Researcher: How does a nanobody grip a mostly helical surface where lysines and arginines surround a few nonpolar side chains? The target is the C-terminal domain of a bacterial MscS mechanosensitive channel protein.

Target sequence: MPNGEIKVASNLSKFFARVNLNIGIAYNSDLEKVIRVVNKVGNQLAEDKNWKEMIIKPLQFLRVDDFGDSAIIIKILGETKPIKQWDVAGEFRKRLKIAFDKNGIEIPFPQRVIHQAE

Starting nanobody, numbered sequentially along the chain: QVQLVESGGGLVQAGGSLRLSCAASERTDDLYDMGWFRQAPGKEREFVAAISGVTDSTDYADSVKGRFTISRDNNKNTISLQMNSLKPEDTAVYYCAAGDDIFRRETVSDDYHWGQGTQVTVSS

Computed backbone of the complex, before any changes:
Amino acid sequence: MPNGEIKVASNLSKFFARVNLNIGIAYNSDLEKVIRVVNKVGNQLAEDKNWKEMIIKPLQFLRVDDFGDSAIIIKILGETKPIKQWDVAGEFRKRLKIAFDKNGIEIPFPQRVIHQAE
Amino acid sequence: QVQLVESGGGLVQAGGSLRLSCAASERTDDLYDMGWFRQAPGKEREFVAAISGVTDSTDYADSVKGRFTISRDNNKNTISLQMNSLKPEDTAVYYCAAGDDIFRRETVSDDYHWGQGTQVTVSS
């Protein structure tokens, strides 16, 4: 086997772009439901005939990324063809907002929580 | 245990209309998609229409687009399929389905809940 041509390092940005989203959700959210909703929105966007050719890996819940002052921060990751990441991320956010509203998942405003000893 | 029950099938002349309904015996998972498939004699089951459990967006097979409309009741336990401008080629048993992703259009999925089917016959 020719060994010199096997070791071609490719710049992955020539073949895909990454969509990396942080979304805040209310602390009282049902996280298992949030994960299902995020993943369904991502899968259905990737199955849509108008969008599927732009999407390489559907946007999916990756992890809880942080516990912020007013929100649990979740990370969502996906892959698109180069330069399509902004259009895909925009449509995903639109569909996610609709899905969150339909399913009672709140994107919170800044809050102050006061805890007192009983 | 979820049980899907279709209704509204029957015999109709070409050009006519029918409205199918599908009701779940109990509240399904609010996130489940719901949809309609059909199977004509001697043919494979095929996708007709779906409505998303998470967004209420809809999708249709090309053969029915513009003639059929899927909708969901406010209580989310019932979907309907309004079928207009019916053709003899629409003759089939129509099956309701509920599951995690009906938009994949999989016609044989163990993960879907399937109804028993309702016969639609369109005569010329």
């Amino acid at each position: 086997m020719p060994n010199g041509e096997i070791k071609v390092a490719s710049n992955l940005s020539k073949f895909f772009a990454r969509v990396n989203l942080n979304i805040g959700i209310a602390y009282n959210s049902d996280l298992e439901k949030v994960i299902r909703v995020v993943n369904k929105v991502g899968n259905q966007l990737a199955e849509d005939k108008n969008w599927k050719e732009m999407i390489i890996k559907p946007l999916q819940f990756l992890r809880v990324d942080d516990f912020g002052d007013s929100a649990i921060i979740i990370k969502i990751l996906g892959e698109t063809k180069p330069i399509k990441q902004w259009d895909v991320a925009g449509e995903f956010r639109k569909r996610l907002k609709i899905a969150f509203d339909k399913n009672g998942i709140e994107i919170p405003f800044p809050q102050r929580v006061i805890h007192q000893a009983e | 245990q979820v049980q899907l029950v279709e209704s509204g099938g029957g015999l109709v002349q070409a050009g006519g209309s029918l409205r199918l309904s599908c009701a779940a015996s109990e509240r399904t998972d609010d996130l489940y998609d719901m949809g309609w498939f059909r199977q004509a004699p001697g043919k494979e089951r095929e996708f007709v229409a779906a409505i998303s459990g998470v967004t209420d967006s809809t999708d249709y097979a090309d053969s029915v687009k513009g003639r059929f409309t899927i909708s969901r009741d406010n209580n989310k336990n019932t979907i309907s399929l309004q079928m207009n401008s019916l053709k003899p080629e629409d003759t089939a048993v129509y099956y309701c389905a509920a599951g995690d992703d009906i938009f994949r259009r999989e016609t044989v999925s163990d993960d879907y809940h399937w109804g028993q089917g309702t016969q639609v016959t369109v005569s010329s």

Modeller: It has to accommodate both charge and grease. Every structure and binding change here is computed, not measured.

Researcher: Does L31D/D100Y/D101E/F103I weaken or strengthen binding?

Modeller: It weakens predicted binding greatly, leaving no reliable pose. In the starting nanobody, CDR1's Leu31 rests against target Lys33, Arg36 and Val37. In CDR3, Asp100 pairs with target Arg36, Asp101 lies near the like-charged target Glu47, and Phe103 touches target Gln44. No single swap can be blamed.

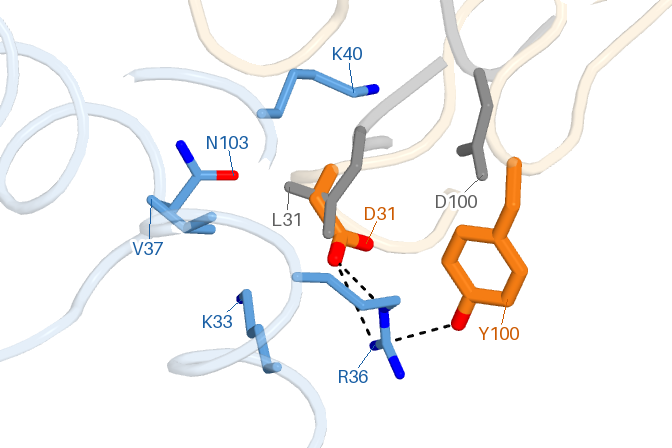
L31D/D100Y near target Lys33, Arg36, Val37 and Lys40, with old side chains gray, new ones orange and target residues blue. Each close-up shows one of several predicted models, with close polar atoms joined by dashes; the description keeps to bonds found in a majority of the models.

Researcher: Can you tell me whether V54M improves or worsens binding?

Modeller: It worsens the prediction sharply. The binder's Val54, in CDR2, nestles against target Val37 and Lys40. Methionine yields no trustworthy pose, perhaps because its longer side chain cannot fit.

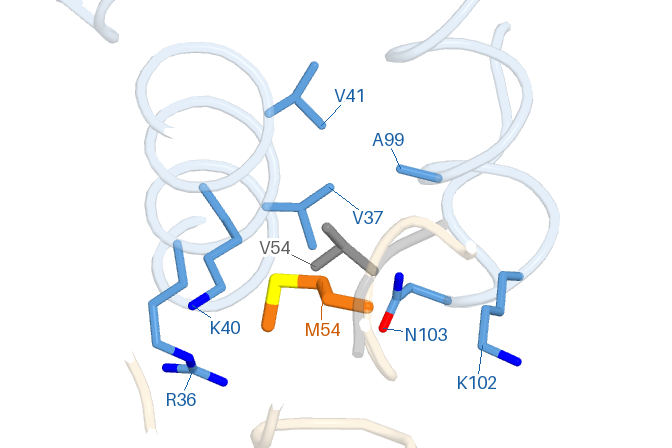
V54M beside target Val37, Lys40 and Val41.

Researcher: Does T28I/D100E/F103N/R104K undermine what the starting design does well?

Modeller: No, it builds on it in the prediction, and becomes the current lead. The binder's Glu100 keeps aspartate's salt bridge to target Arg36 and backbone hydrogen bond to target Lys40. Its Ile28, Asn103 and Lys104 make no lasting contact, so Phe103's packing and Arg104's brush with target Glu47 disappear. Binder Thr55 and Ser57 gain hydrogen bonds to target Gln44, while Leu31 and Asp33 lose theirs to the target. These contacts don't single out a cause.

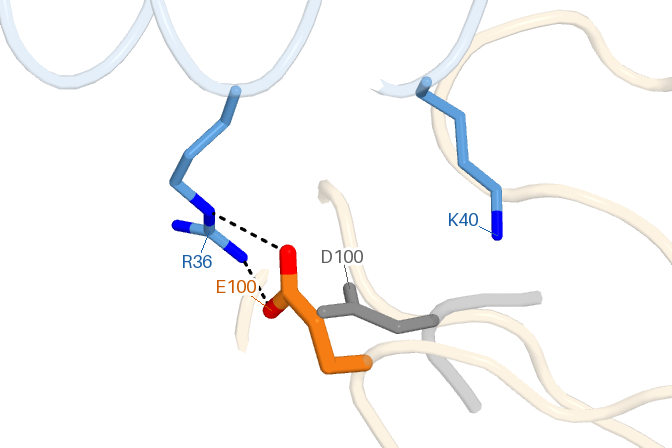
D100E with target Arg36 and Lys40.

Researcher: If you tried S52D/T55D/G99R/I102T, what would you anticipate?

Modeller: A steep predicted decline, with no dependable pose. Binder Ser52 and Thr55 hydrogen-bond to target Gln44, whereas CDR3's Gly99 and Ile102 have no stable partner. Two neighbouring carboxylates might disrupt CDR2, but the swaps aren't separated.

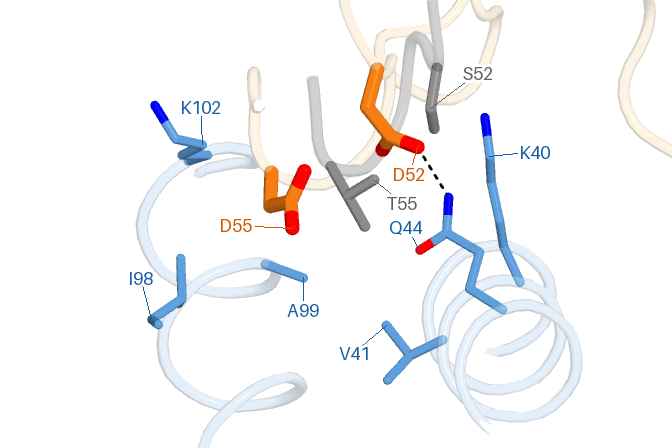
S52D/T55D near target Val41, Gln44 and Ala99.

Researcher: Could you check whether N103F gives the target a stronger partner?

Modeller: Yes, a stronger one by prediction, and it is now the current lead. Asparagine made no consistent contact, while the restored phenylalanine lies against target Gln44, probably supplying useful packing surface. Binder Leu31 and Asp33 recover their hydrogen bonds to target Lys40 and Gln44. Binder Thr55 and Ser57 release Gln44, and Thr55 settles on target Ala99.

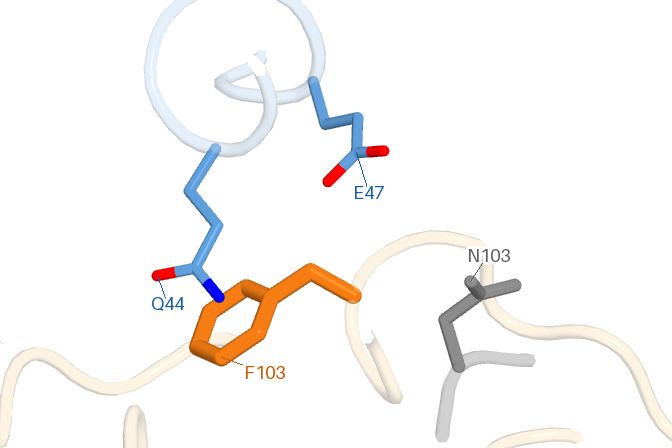
N103F beside target Gln44 and Glu47.

Researcher: Does D56Y weaken or strengthen binding?

Modeller: It weakens modelled binding considerably. CDR2's Asp56 both packs and forms a salt bridge with target Lys102. Tyrosine keeps only the packing, suggesting that the charge matters. Binder Thr55 also leaves target Ala99, and a new hydrogen bond from binder Lys76 to target Asn103 doesn't compensate.

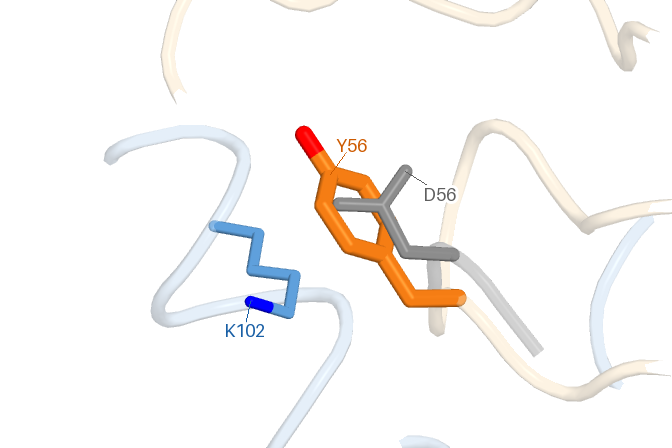
D56Y beside target Lys102.

Researcher: Does L31E improve or worsen things?

Modeller: It worsens predicted binding severely, and no convincing pose remains. Binder Leu31 covers target Arg36 and Val37, its backbone bonding to target Lys40. An acid might seem suited to these basic neighbours, but the spot apparently needs nonpolar packing.

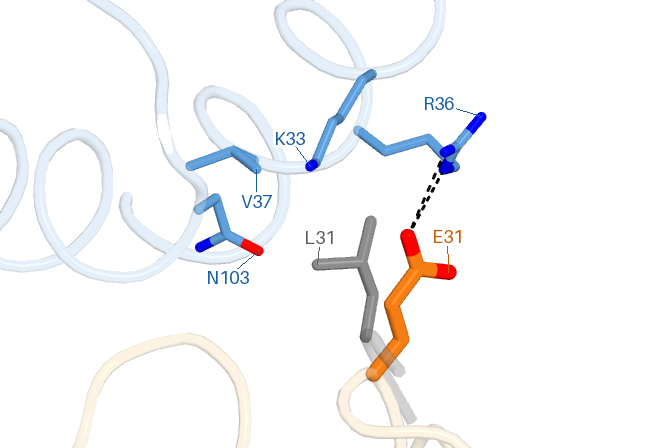
L31E near target Lys33, Arg36 and Val37.

Researcher: Does Y32F/D33E/S52L/T55G undermine the current lead?

Modeller: Yes, heavily, according to the prediction, which finds no credible pose. Binder Tyr32 only grazes target Arg36, but Asp33 pairs with target Lys40 and, like Ser52, hydrogen-bonds to target Gln44. Leucine lacks serine's hydroxyl, and glycine lacks the side chain that Thr55 sets against target Ala99. Any of these could contribute.

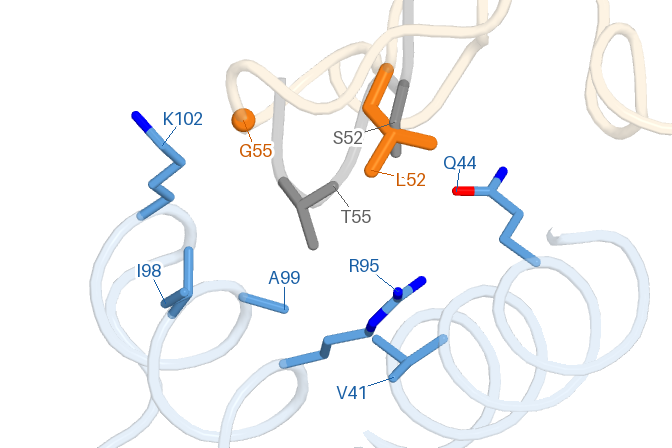
T55G/S52L laid onto the earlier design's pose, near target Val41, Gln44 and Ala99.

Researcher: What would you expect from S52D/T55D/E100D/K104G?

Modeller: A large predicted decline, without a reliable pose. Binder Lys104 hardly reaches target Glu47, and aspartate at 100 paired with target Arg36 in the starting design. That casts suspicion, without proof, on the CDR2 acids, which replace Ser52 beside target Gln44 and Thr55 against nonpolar target Ala99.

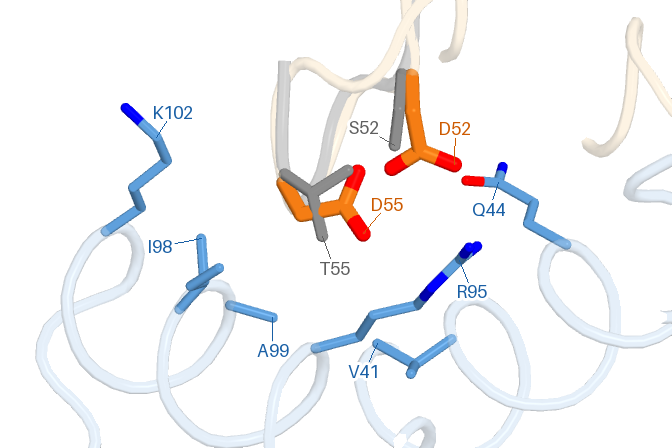
T55D/S52D laid onto the earlier design's pose, near target Gln44, Ile98 and Ala99.

Researcher: Does E100Y give the target a stronger partner?

Modeller: No, a much weaker one, as modelled. Tyrosine keeps the backbone bond to target Lys40 and leans on that residue, but loses glutamate's salt bridge to target Arg36. Binder Val54 gains target Val41 but loses its backbone bond to target Asn103. Extra packing seems a poor substitute for the charge pair.

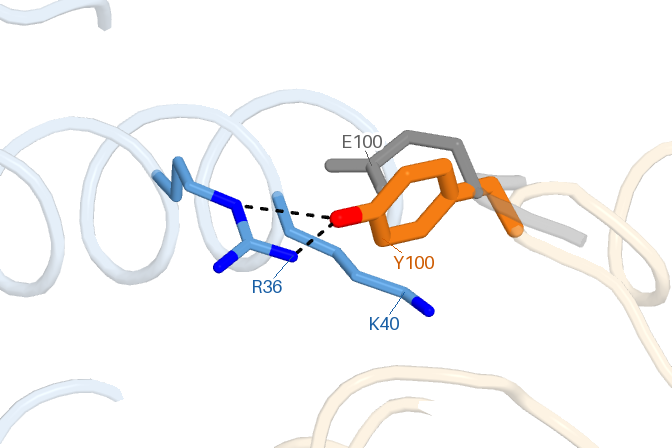
E100Y with target Arg36 and Lys40.

Researcher: Does E100L weaken or strengthen binding?

Modeller: It weakens computed binding markedly. Leucine also retains the backbone bond to target Lys40 and forfeits the bridge to target Arg36. Binder Val54 trades target Val37 and Asn103 for Val41. Even a new salt bridge from binder Lys104 to target Glu47 is no rescue, which again points to needing an acid at 100.

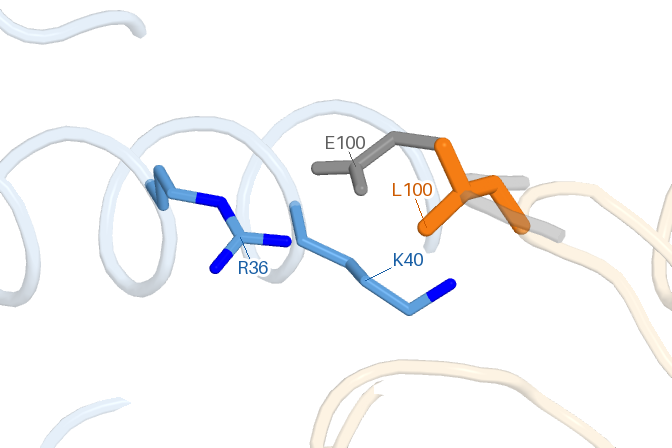
E100L with target Arg36 and Lys40.

Researcher: Can you tell me whether L31F/V54I/D56Y/F103Y improves or worsens binding?

Modeller: It worsens the prediction greatly, and no pose is dependable. The swaps enlarge the binder side chains touching target Val37 and Gln44, and remove the acid facing target Lys102. D56Y was costly alone, but the others' shares are unknown.

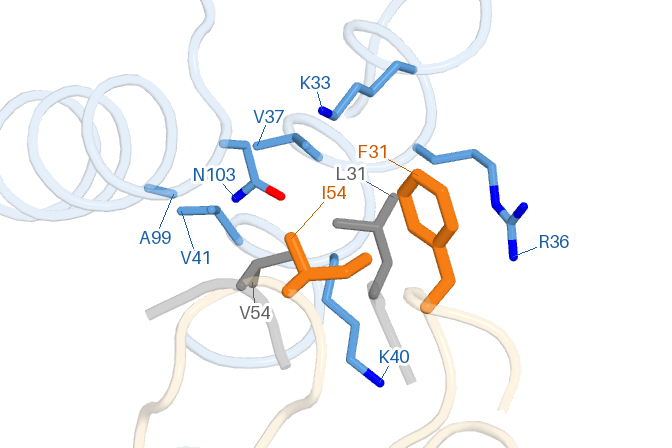
V54I/L31F near target Arg36, Val37, Lys40 and Val41.

Researcher: Does V54I alone undermine the current lead?

Modeller: Yes, predicted binding falls a long way. Isoleucine keeps valine's contact with target Lys40 and backbone bond to target Asn103, but exchanges target Val37 for Val41 and Ala99. Binder Leu31 gains target Lys33. The contacts alone don't explain the drop, though with methionine also faring poorly, I infer a tight size limit.

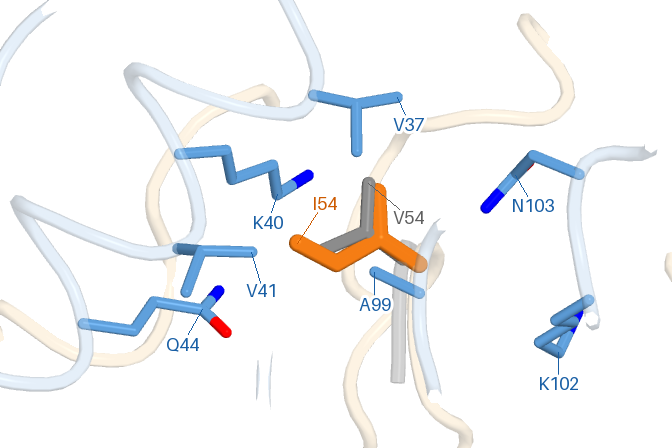
V54I among target Val37, Lys40, Val41 and Ala99.

Researcher: What would you anticipate from L31S/D101G/F103Q/K104R?

Modeller: A pronounced predicted decline, with no trustworthy pose. Glycine removes binder Asp101's possible repulsion with target Glu47, which binder Lys104 only skims. However, polar residues replace the binder's Leu31 on target Val37 and Phe103 on target Gln44, and losing that packing may outweigh any relief.

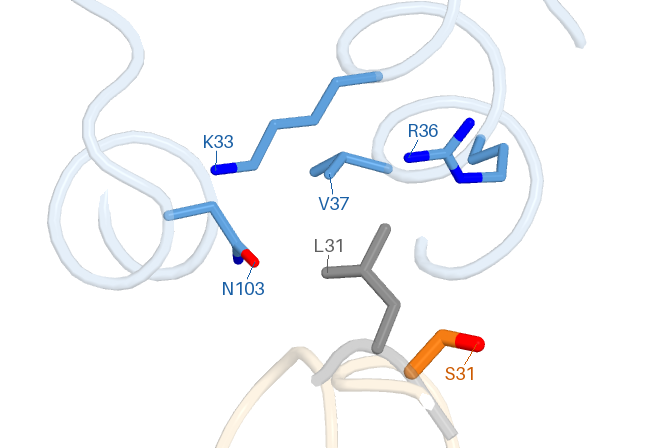
L31S near target Lys33, Arg36 and Val37.

Researcher: Could you check whether S52D/V54I/D101F/K104R makes a stronger partner?

Modeller: No, a far weaker one in the prediction, again lacking a credible pose. This candidate alters the binder's Ser52 at target Gln44, Val54 at target Val37, and both CDR3 residues near target Glu47. V54I was harmful alone and might suffice to explain it.

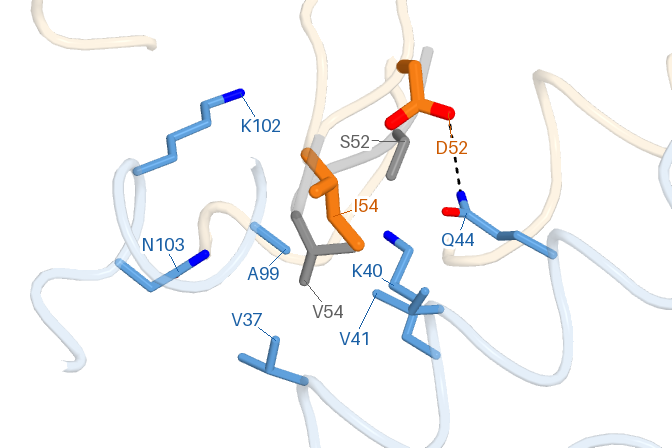
V54I/S52D near target Val37, Lys40 and Gln44.

Researcher: Which design comes out best overall?

Modeller: The one carrying T28I/D100E/R104K, with Phe103 restored. Its predicted binding is far better than the start's, with moderate confidence in the interface, though none of those swaps was tested alone.

Final sequence: QVQLVESGGGLVQAGGSLRLSCAASERIDDLYDMGWFRQAPGKEREFVAAISGVTDSTDYADSVKGRFTISRDNNKNTISLQMNSLKPEDTAVYYCAAGEDIFKRETVSDDYHWGQGTQVTVSS

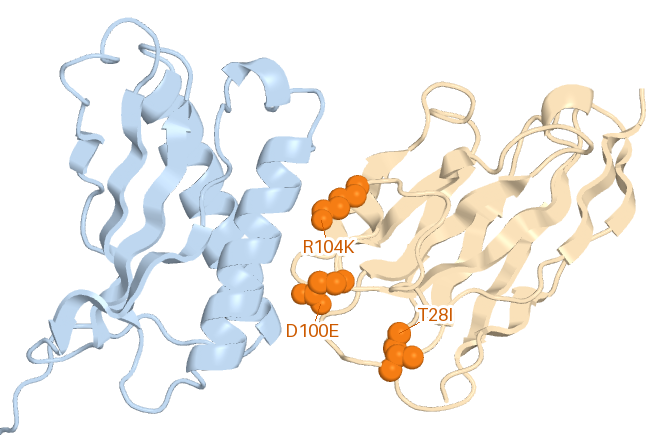
The final complex, with the target pale blue, the binder pale orange and side chains differing from the start as orange spheres.

Researcher: So what does this target want from a binder?

Modeller: The predictions favor acids facing its basic residues, especially binder Glu100 at target Arg36 and Asp56 at target Lys102. Binder Asp29, Asp33 and Asp62 also pair with target Arg36, Lys40 and Lys49, respectively, though their importance isn't isolated. Nonpolar packing appears to need binder Leu31 and compact Val54 around target Val37, plus Phe103 on target Gln44. Small, neutral Ser52 and Thr55 look worth keeping, although they changed only in combinations. The predictions argue against enlarging binder position 54, putting an acid at 31, or trading the salt bridges at 56 and 100 for uncharged bulk.